# Fitting a minibinder to a macro domain protein

A tryptophan sits on a helix of this macro domain-containing protein, in a patch it shares with arginines, a lysine, a tyrosine and a pair of leucines. That mix of positive charge and greasy surface was the site for a 76-residue minibinder.

The target sequence, which may be one domain of the full protein: MIHTVYGNMVEAIAENDLYGRREFYVHGCNAQGAMGRGIAGEFRREYPTVWKDYRRAYLLQGLKVGDVISVELSDSWGIVFNAITQEFYGADKNVVYVDYDGLRKCFKKINKMILNWNTEFPEVVYDKVLNFPLIGAGLANGDWNIIEKIIDDEIDNSIEKVLWKLP

The starting binder: MPRIDLDEDIDEVIRKLREVIRENAGEKIIELEVVYKGKSWVVKIYISDDDDDDDEDVLLLLYAILLEQAEKRLNQ

Folding the sequences together gives this model.
């Protein structure tokens, strides 16, 4: 069951850490090495390591739709997944930029990473909570009904799913 | 093939990296000859269409990556 919260997901990371909540976060990225708009731009400004690890992966090997670059924030504030959910980016309202098969591959990988995280990296225990915006449905023009079903199908029920909407 | 000598001062290396990106605008992949402590090798890097030659964050990241790879190669 996906729980809806109204607020800014990027700002919530610091608040969750203040209350001892160490959670997982995902946002959509393109395969072209650009991170400047929407929530991705906010992640770049507020948590530069999210951008640096995304760009490092691009600089070294390029990116493919379906890739996920996990970033542990400093002092274990949280884990951010850069999910490569689309090849290109743009502003054409008649173009669907999100790749639904790629988004599914991303969430399959994220599911496996969350379920195994505390066993593989026992130094810090993370709560099984995955936070996301309307990933793929905003600027990428995806159908949220399709994306929501993919997330619900691919993310195990033991993982709490939290959708963030701006007020 | 552009040549990047990591033994040079960081400001000079950054200036040359900026020139490489500017001169290769429109390309997705650049091959560089990297020189470090008397050895050289070829590095392939991916560049973005919206890289700005004034974007120091990208240039500093690229410098750090090249240096890390060079040091790894010396310690093989």
């Amino acid at each position: 069951m996906i729980h809806t919260v109204y607020g800014n997901m990027v700002e919530a990371i610091a608040e969750n850490d203040l209350y001892g909540r160490r959670e997982f976060y995902v946002h959509g990225c393109n395969a072209q090495g650009a991170m400047g708009r929407g929530i991705a731009g906010e992640f770049r400004r507020e948590y530069p390591t999210v951008w640096k690890d995304y760009r490092r992966a691009y600089l070294l090997q390029g990116l493919k739709v379906g890739d996920v670059i996990s970033v542990e924030l400093s002092d274990s504030w949280g884990i951010v997944f850069n999910a490569i959910t689309q090849e290109f980016y743009g502003a054409d309202k008649n173009v669907v930029y999100v790749d639904y098969d790629g988004l599914r591959k991303c969430f399959k990988k994220i599911n496996k990473m969350i379920l195994n995280w505390n066993t593989e990296f026992p130094e810090v225990v993370y709560d099984k909570v995955l936070n996301f915006p309307l990933i793929g449905a905003g600027l990428a023009n995806g159908d949220w009904n399709i994306i929501e079903k993919i997330i619900d199908d691919e993310i195990d029920n033991s993982i709490e799913k939290v959708l963030w909407k701006l007020p | 093939m552009p040549r990047i000598d990591l033994d040079e001062d960081i400001d000079e290396v950054i200036r040359k990296l900026r020139e490489v990106i500017r001169e290769n605008a429109g390309e997705k992949i650049i091959e560089l000859e990297v020189v470090y402590k008397g050895k050289s090798w070829v590095v392939k890097i991916y560049i973005s269409d919206d890289d700005d030659d004034d974007d120091e964050d990208v240039l500093l990241l690229l410098y750090a990556i090249l240096l890390e790879q060079a040091e790894k190669r010396l310690n093989q």

Every structure and binding effect described here was computed, and none was measured.

In the starting model, binder Y46 lay at the end of the third strand, against target residues Y58 through G62. The binder's third helix ran along target W51, R55, R56, L59 and L60, while acidic binder residues paired with target R44, R55 and R56. A script chose the substitutions, and each mutant was built from and compared with the reference, meaning the best design up to that point. All substitutions are in the binder.

## 1. I47->L

Binder I47, in the loop after the third strand, used its backbone to hydrogen-bond with target Y58. Under I47->L, predicted affinity did not move appreciably, and the starting design remained the reference.

Leucine kept the same bond. A main-chain contact is probably indifferent to a swap between such similar side chains.

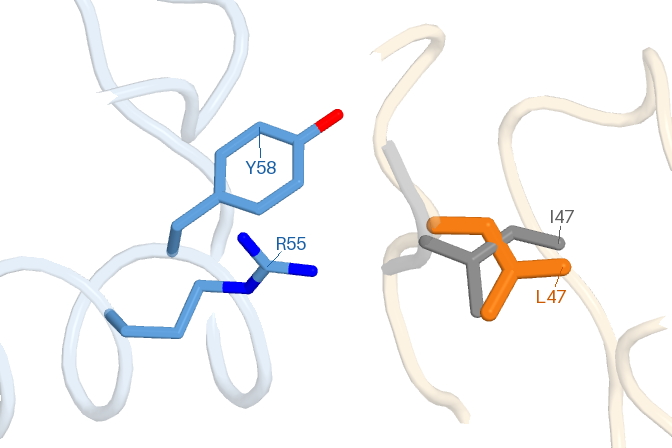
I47->L near target R55 and Y58, with the old side chain in gray, the new one in orange and target residues in blue. Each close-up shows one of several predicted models, with close polar atoms joined by dashes; a bond that most other predictions lack is treated as absent in the text.

## 2. D49->P/D52->E/V58->S

Binder D49, in a loop, and D52, in the second helix, had no lasting contact with the target. V58, in the third helix, rested against target W51 and R55. The predicted change in binding was an increase, and this mutant became the reference.

The longer E52 reached target A34, hydrogen-bonded to the backbone of M35 and formed a salt bridge with R44. P49 grazed target Q32 and Y89, and S58 only brushed R44, W51 and R55. Binder D50 gained a hydrogen bond to target Y89, while binder L61 and I65 lost touch with target L59. The new polar contacts may have helped, but no single substitution can take the credit.

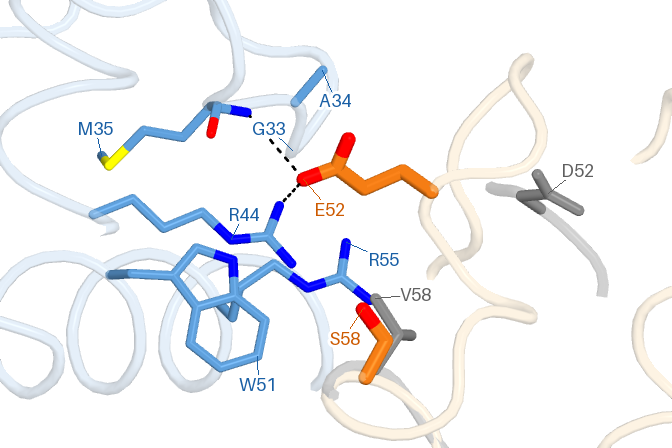
D52->E and V58->S with target G33, A34, M35, R44, W51 and R55, the old binder laid onto the new pose.

## 3. K28->N/D53->W/L61->K

Binder K28 grazed target Q32 and E87. D53, in the second helix, formed a salt bridge with target R55, and L61, in the third, nestled against target W51, K52 and R55. This mutant was predicted to be a far weaker binder than the reference and was dropped.

It could not be placed reliably on the target, so there were no new contacts to read. Removing an acid and putting a lysine beside positive target residues could both have hurt, though the effects cannot be separated.

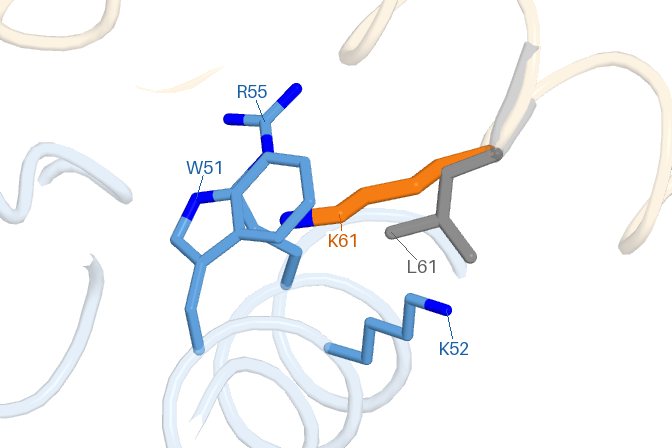
L61->K with target W51, K52 and R55, the mutant laid onto the earlier design's pose.

## 4. E68->S

Binder E68, farther along the third helix, formed a salt bridge with target R56. Under E68->S, predicted affinity fell sharply, and the reference stood.

Serine made no lasting contact, and a new hydrogen bond from binder S58 to target R55 did not compensate. Serine has neither glutamate's charge nor its reach, so the lost salt bridge is the likely cause.

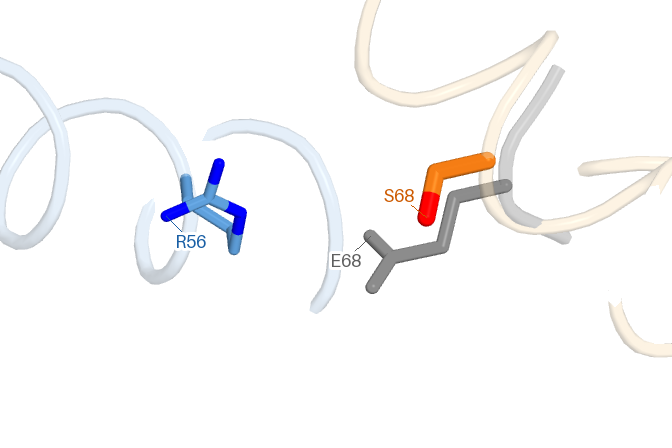
E68->S beside target R56.

## 5. S48->L

Binder S48, a loop residue, hydrogen-bonded to target R55 and to the backbone of target Q32. The computed effect of S48->L was a decrease in binding, so it was not kept.

Leucine lay against target G33, R55 and Y58 but made neither hydrogen bond. Binder D50 also lost its bond to target Y89, although binder S58 gained one to target R55 and binder Q69 settled against target L60. This spot seems to suit a small polar group better than extra hydrophobic bulk.

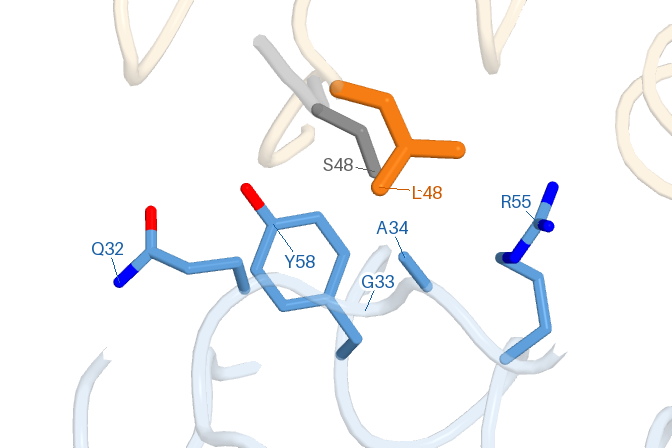
S48->L among target Q32, G33, A34, R55 and Y58.

## 6. D50->S

Binder D50, in the second helix, hydrogen-bonded to target Y89. The D50->S mutant was predicted to be neither stronger nor weaker to any real degree, leaving the reference unchanged.

Serine only skimmed target A34 and Y89. The lost bond apparently contributed little, perhaps because water can satisfy such polar groups about as well.

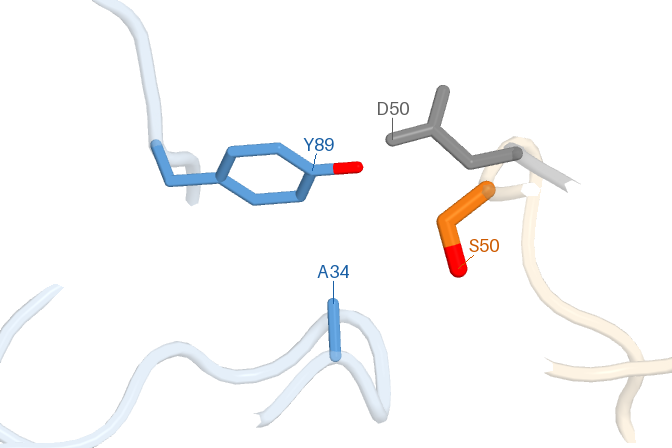
D50->S near target A34 and Y89.

## 7. S58->Y

Binder S58, in the third helix, lightly touched target R44, W51 and R55. With S58->Y, modelled affinity moved downward, and serine stayed.

Tyrosine leaned on target R55 and L59. Binder S48 also gained contact with target G33, and binder Q69 with target L60. These added contacts do not explain the decline, though a large ring may be awkward to accommodate here.

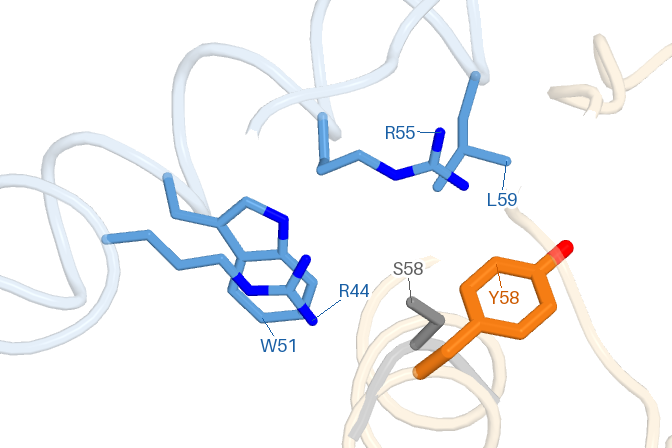
S58->Y with target R44, W51, R55 and L59.

## 8. Y46->R/I47->M/P49->T

Binder Y46 spread across target Y58, L59, L60, Q61 and G62. Its backbone paired with that of L59, and it also hydrogen-bonded to the backbone of Q61. In the following loop, binder I47 made its backbone bond to target Y58, and P49 grazed target Q32 and Y89. The predicted change was a large decrease in binding, and the mutant was discarded.

Arginine retained the backbone bond to target L59 and lay against Y58 and G62, but the rest of tyrosine's contacts were gone. M47 kept its backbone bond, and T49 just brushed target Q32. Losing the ring's broad contact is a plausible cause, although it was not tested separately.

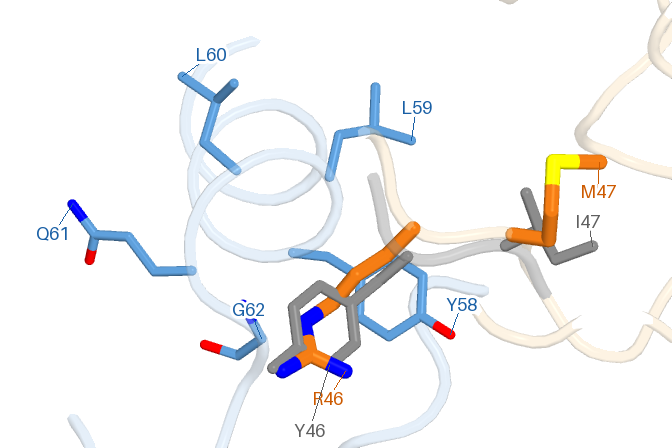
Y46->R and I47->M against target Y58, L59, L60, Q61 and G62.

## 9. Y46->F/E52->F/D55->P

Binder Y46 covered target Y58 through G62, and E52 contacted target A34, M35 and R44. Binder D55, in the loop before the third helix, also formed a salt bridge with target R44. This mutant came out as a much weaker predicted binder and was not carried forward.

F46 preserved the ring contacts and the backbone pairing but, lacking a hydroxyl, lost the bond to target Q61. F52 and P55 had no lasting contacts. The pose shifted, breaking the bonds from binder S48 to target Q32 and from binder D50 to target Y89. The penalty may reflect these combined losses, or proline reshaping the loop.

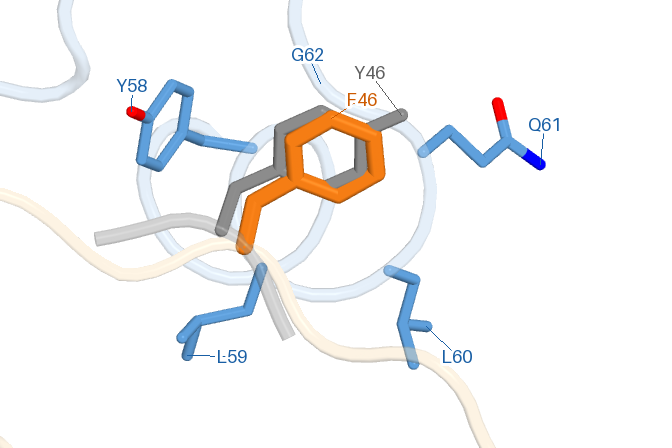
Y46->F against target Y58, L59, L60, Q61 and G62.

## 10. K44->R/I45->M/Y46->V

All three positions lie in the binder's third strand. K44 brushed target L59 and L60, I45 brushed L59, and Y46 covered target Y58 through G62. Under these substitutions, predicted affinity dropped steeply, and the reference held.

No dependable pose emerged. Valine is too small to cover what tyrosine did, which makes it the main suspect, but the neighboring changes may have contributed.

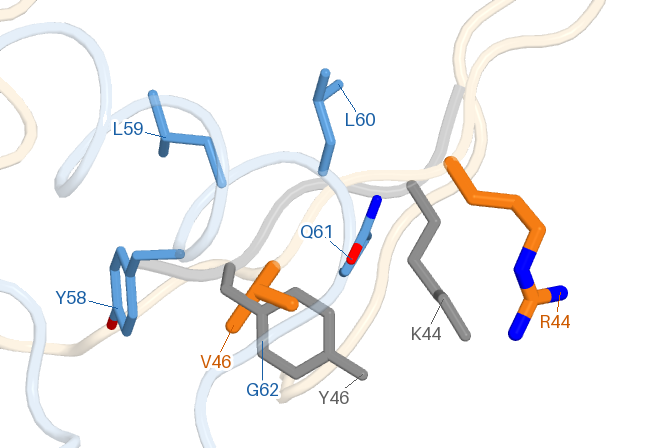
Y46->V and K44->R with target Y58, L59, L60, Q61 and G62.

## 11. A70->G

Binder A70, late in the third helix, had no lasting contact with the target. The computed change in binding for A70->G was an increase, making this the new reference.

Glycine made no contact either, so the interface offers no explanation. Since glycine usually destabilizes helices, this is a poor basis for a general rule.

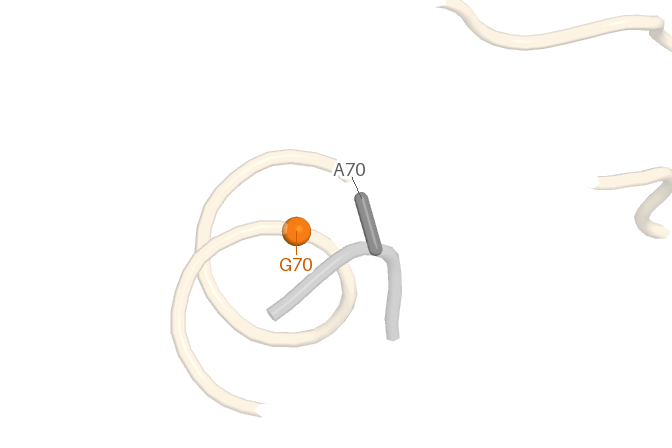
A70->G, with no target residue close enough to be drawn.

## 12. D57->S/L61->F/Q69->Y

Along the binder's third helix, D57 rested against target W51, L61 met target W51, K52 and R55, and Q69 grazed target L60. The mutant was predicted to bind far more weakly than the new reference and was set aside.

S57 and Y69 made no lasting contacts, while F61 lay against target K52, R55 and L59. Neither position 57 nor 61 now held target W51. The salt bridges from binder E52 and D55 to target R44 also disappeared, as did the bond from binder S48 to target R55. Letting go of the tryptophan may have been part of a broader loosening.

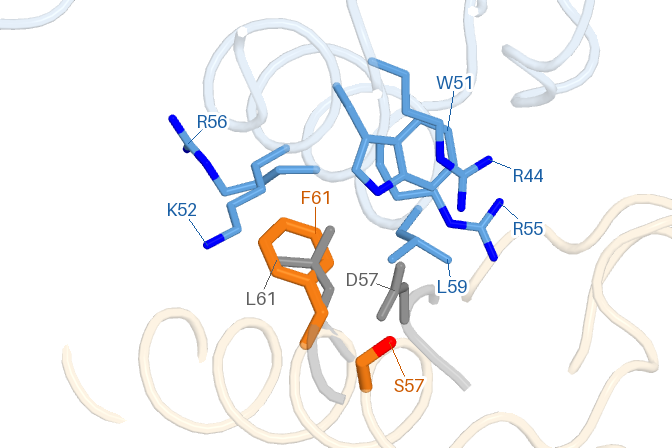
L61->F and D57->S with target R44, W51, K52, R55, R56 and L59.

## 13. L61->F

Here binder L61, seated against target W51, K52 and R55, was changed alone. Under L61->F, predicted affinity moved far downward, so leucine stayed.

Phenylalanine contacted target K52, R55 and R56 but missed W51. Binder D57 lost W51 too, and binder S48 lost its bond to target R55. In this background, the larger ring appeared to cost the helix its hold on the tryptophan.

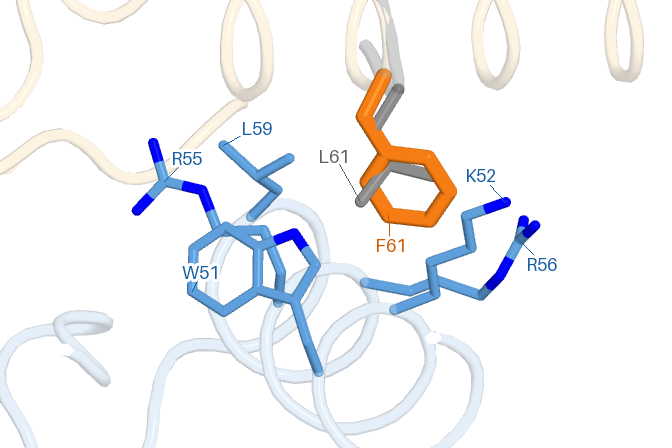
L61->F among target W51, K52, R55, R56 and L59.

## 14. E52->D

Binder E52, in the second helix, touched target A34 and formed a salt bridge with target R44. Restoring the original aspartate produced essentially no predicted change in binding, and the reference kept its glutamate.

The shorter side chain made no lasting contact. Binder S48 meanwhile traded its bond to target R55 for a backbone bond to target Y58. The E52 salt bridge therefore looked dispensable, which cautions against crediting it for the gain in mutant 2.

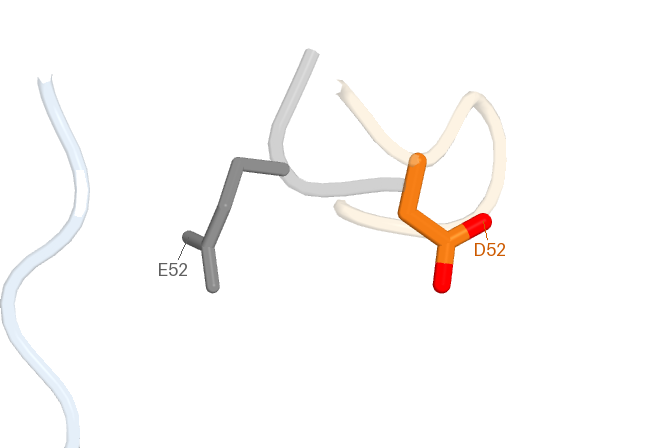
E52->D, with the old binder laid onto the new pose and no target residue close enough to be drawn.

## 15. D55->R

Binder D55, in the loop before the third helix, formed a salt bridge with target R44. The D55->R mutant was predicted to be the stronger binder and took over as the reference.

The new arginine sat close to target R44, putting like charges together, so the contacts do not account for the gain. Arginines can stack, and the binder's run of acidic residues might benefit from a positive charge, but both ideas are speculative.

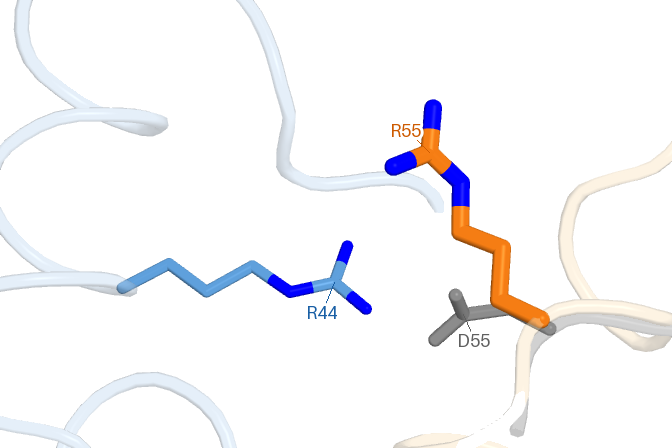
D55->R beside target R44.

## 16. Y46->F/E52->F/E68->T

Binder Y46 covered target Y58 through G62, E52 met target A34 and R44, and E68 paired with target R56. Under these substitutions, computed affinity fell a long way, and the reference was retained.

The model could not settle on a trustworthy pose. Threonine cannot form the salt bridge to target R56, so the result agreed with mutant 4, although either phenylalanine may have added to the loss.

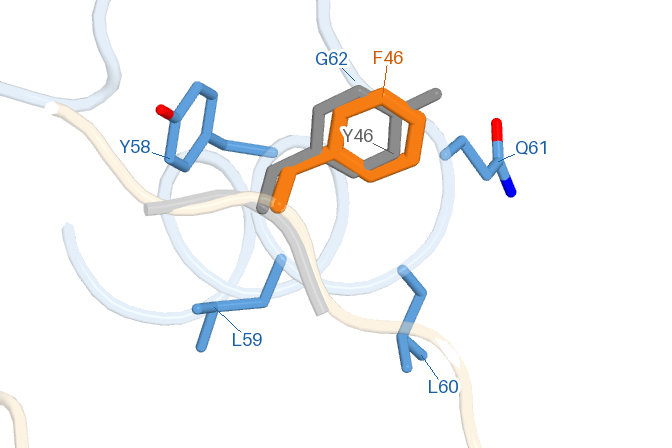
Y46->F with target Y58, L59, L60, Q61 and G62.

## 17. L61->M

Binder L61 still sat against target W51, K52 and R55. The predicted effect of L61->M was a large decrease in binding, and it was not adopted.

Methionine kept contact only with target K52. Being hydrophobic was evidently not enough, and the flexible, unbranched chain probably failed to fill the space beside target W51 and R55.

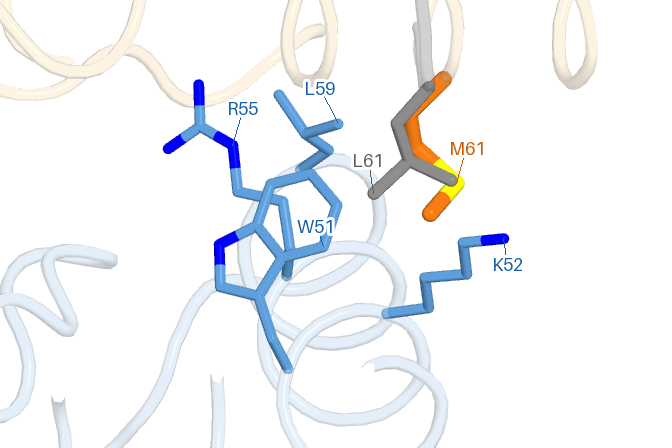
L61->M with target W51, K52, R55 and L59.

## 18. D5->N/I47->L/L61->F

Binder D5, in the first strand, had no lasting target contact. I47 made its backbone bond to target Y58, and L61 met target W51, K52 and R55. This mutant was predicted to bind more strongly and became the reference.

N5 stayed off the target, and L47 kept the backbone bond. This time F61 reached target W51 as well as K52, R55 and R56. Binder P49 moved from target Q32 to Y89, and binder D51 replaced D50 as the hydrogen-bond partner of that tyrosine.

Keeping W51 may be why phenylalanine was tolerated here and not in mutant 13. This design also differed from that one by D5->N, I47->L and D55->R, and which of them mattered is unresolved.

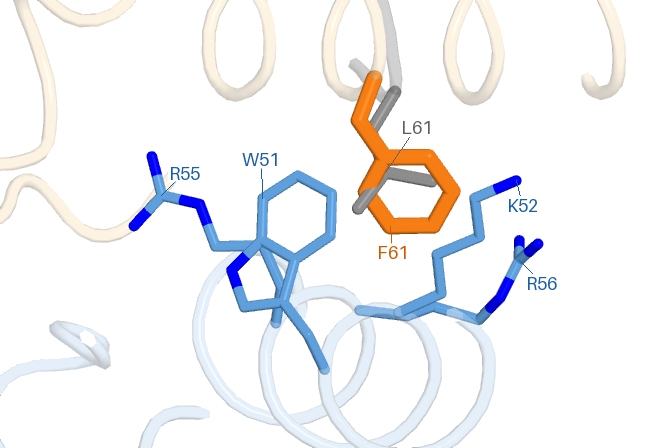
L61->F among target W51, K52, R55 and R56.

## What this target wants from a binder

Mutant 18 was the best design overall, with a confidently modelled interface and far stronger predicted binding than the start. It carried D5->N/I47->L/D49->P/D52->E/D55->R/V58->S/L61->F/A70->G.

The final binder: MPRINLDEDIDEVIRKLREVIRENAGEKIIELEVVYKGKSWVVKIYLSPDDEDDREDSLLFLYAILLEQGEKRLNQ

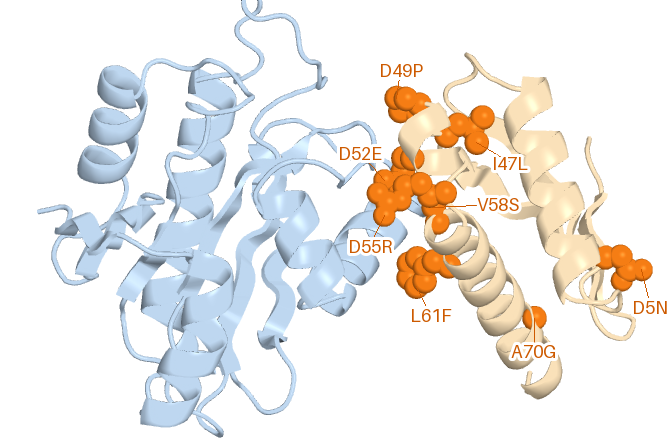
The whole final complex, with the target in pale blue, the binder in pale orange and side chains that differ from the start as orange spheres.

The predictions favor an acid at binder position 68 that can reach target R56, and a hydrophobic side chain at 61 that stays against target W51 and R55. Leucine managed this, phenylalanine did so in only one background, and methionine did not. They also favor tyrosine at binder 46, covering target Y58 through G62. Every mutant that replaced it fared far worse, though each carried other substitutions too.

At binder 48, the models prefer serine, which can hydrogen-bond to the backbone of target Q32, and at 58 they prefer serine to tyrosine. Positions 47, 50 and 52 tolerated modest swaps. The predicted gains from arginine at 55 and glycine at 70 remain unexplained and may not transfer to another binder.

The predictions argue against bulk at binder 48 or 58, against removing the acid at 68, and against changes that pull the third helix off target W51. Despite the site's many arginines, they do not reward every salt bridge: the one to target R56 appeared critical, while those to target R44 could be given up one at a time.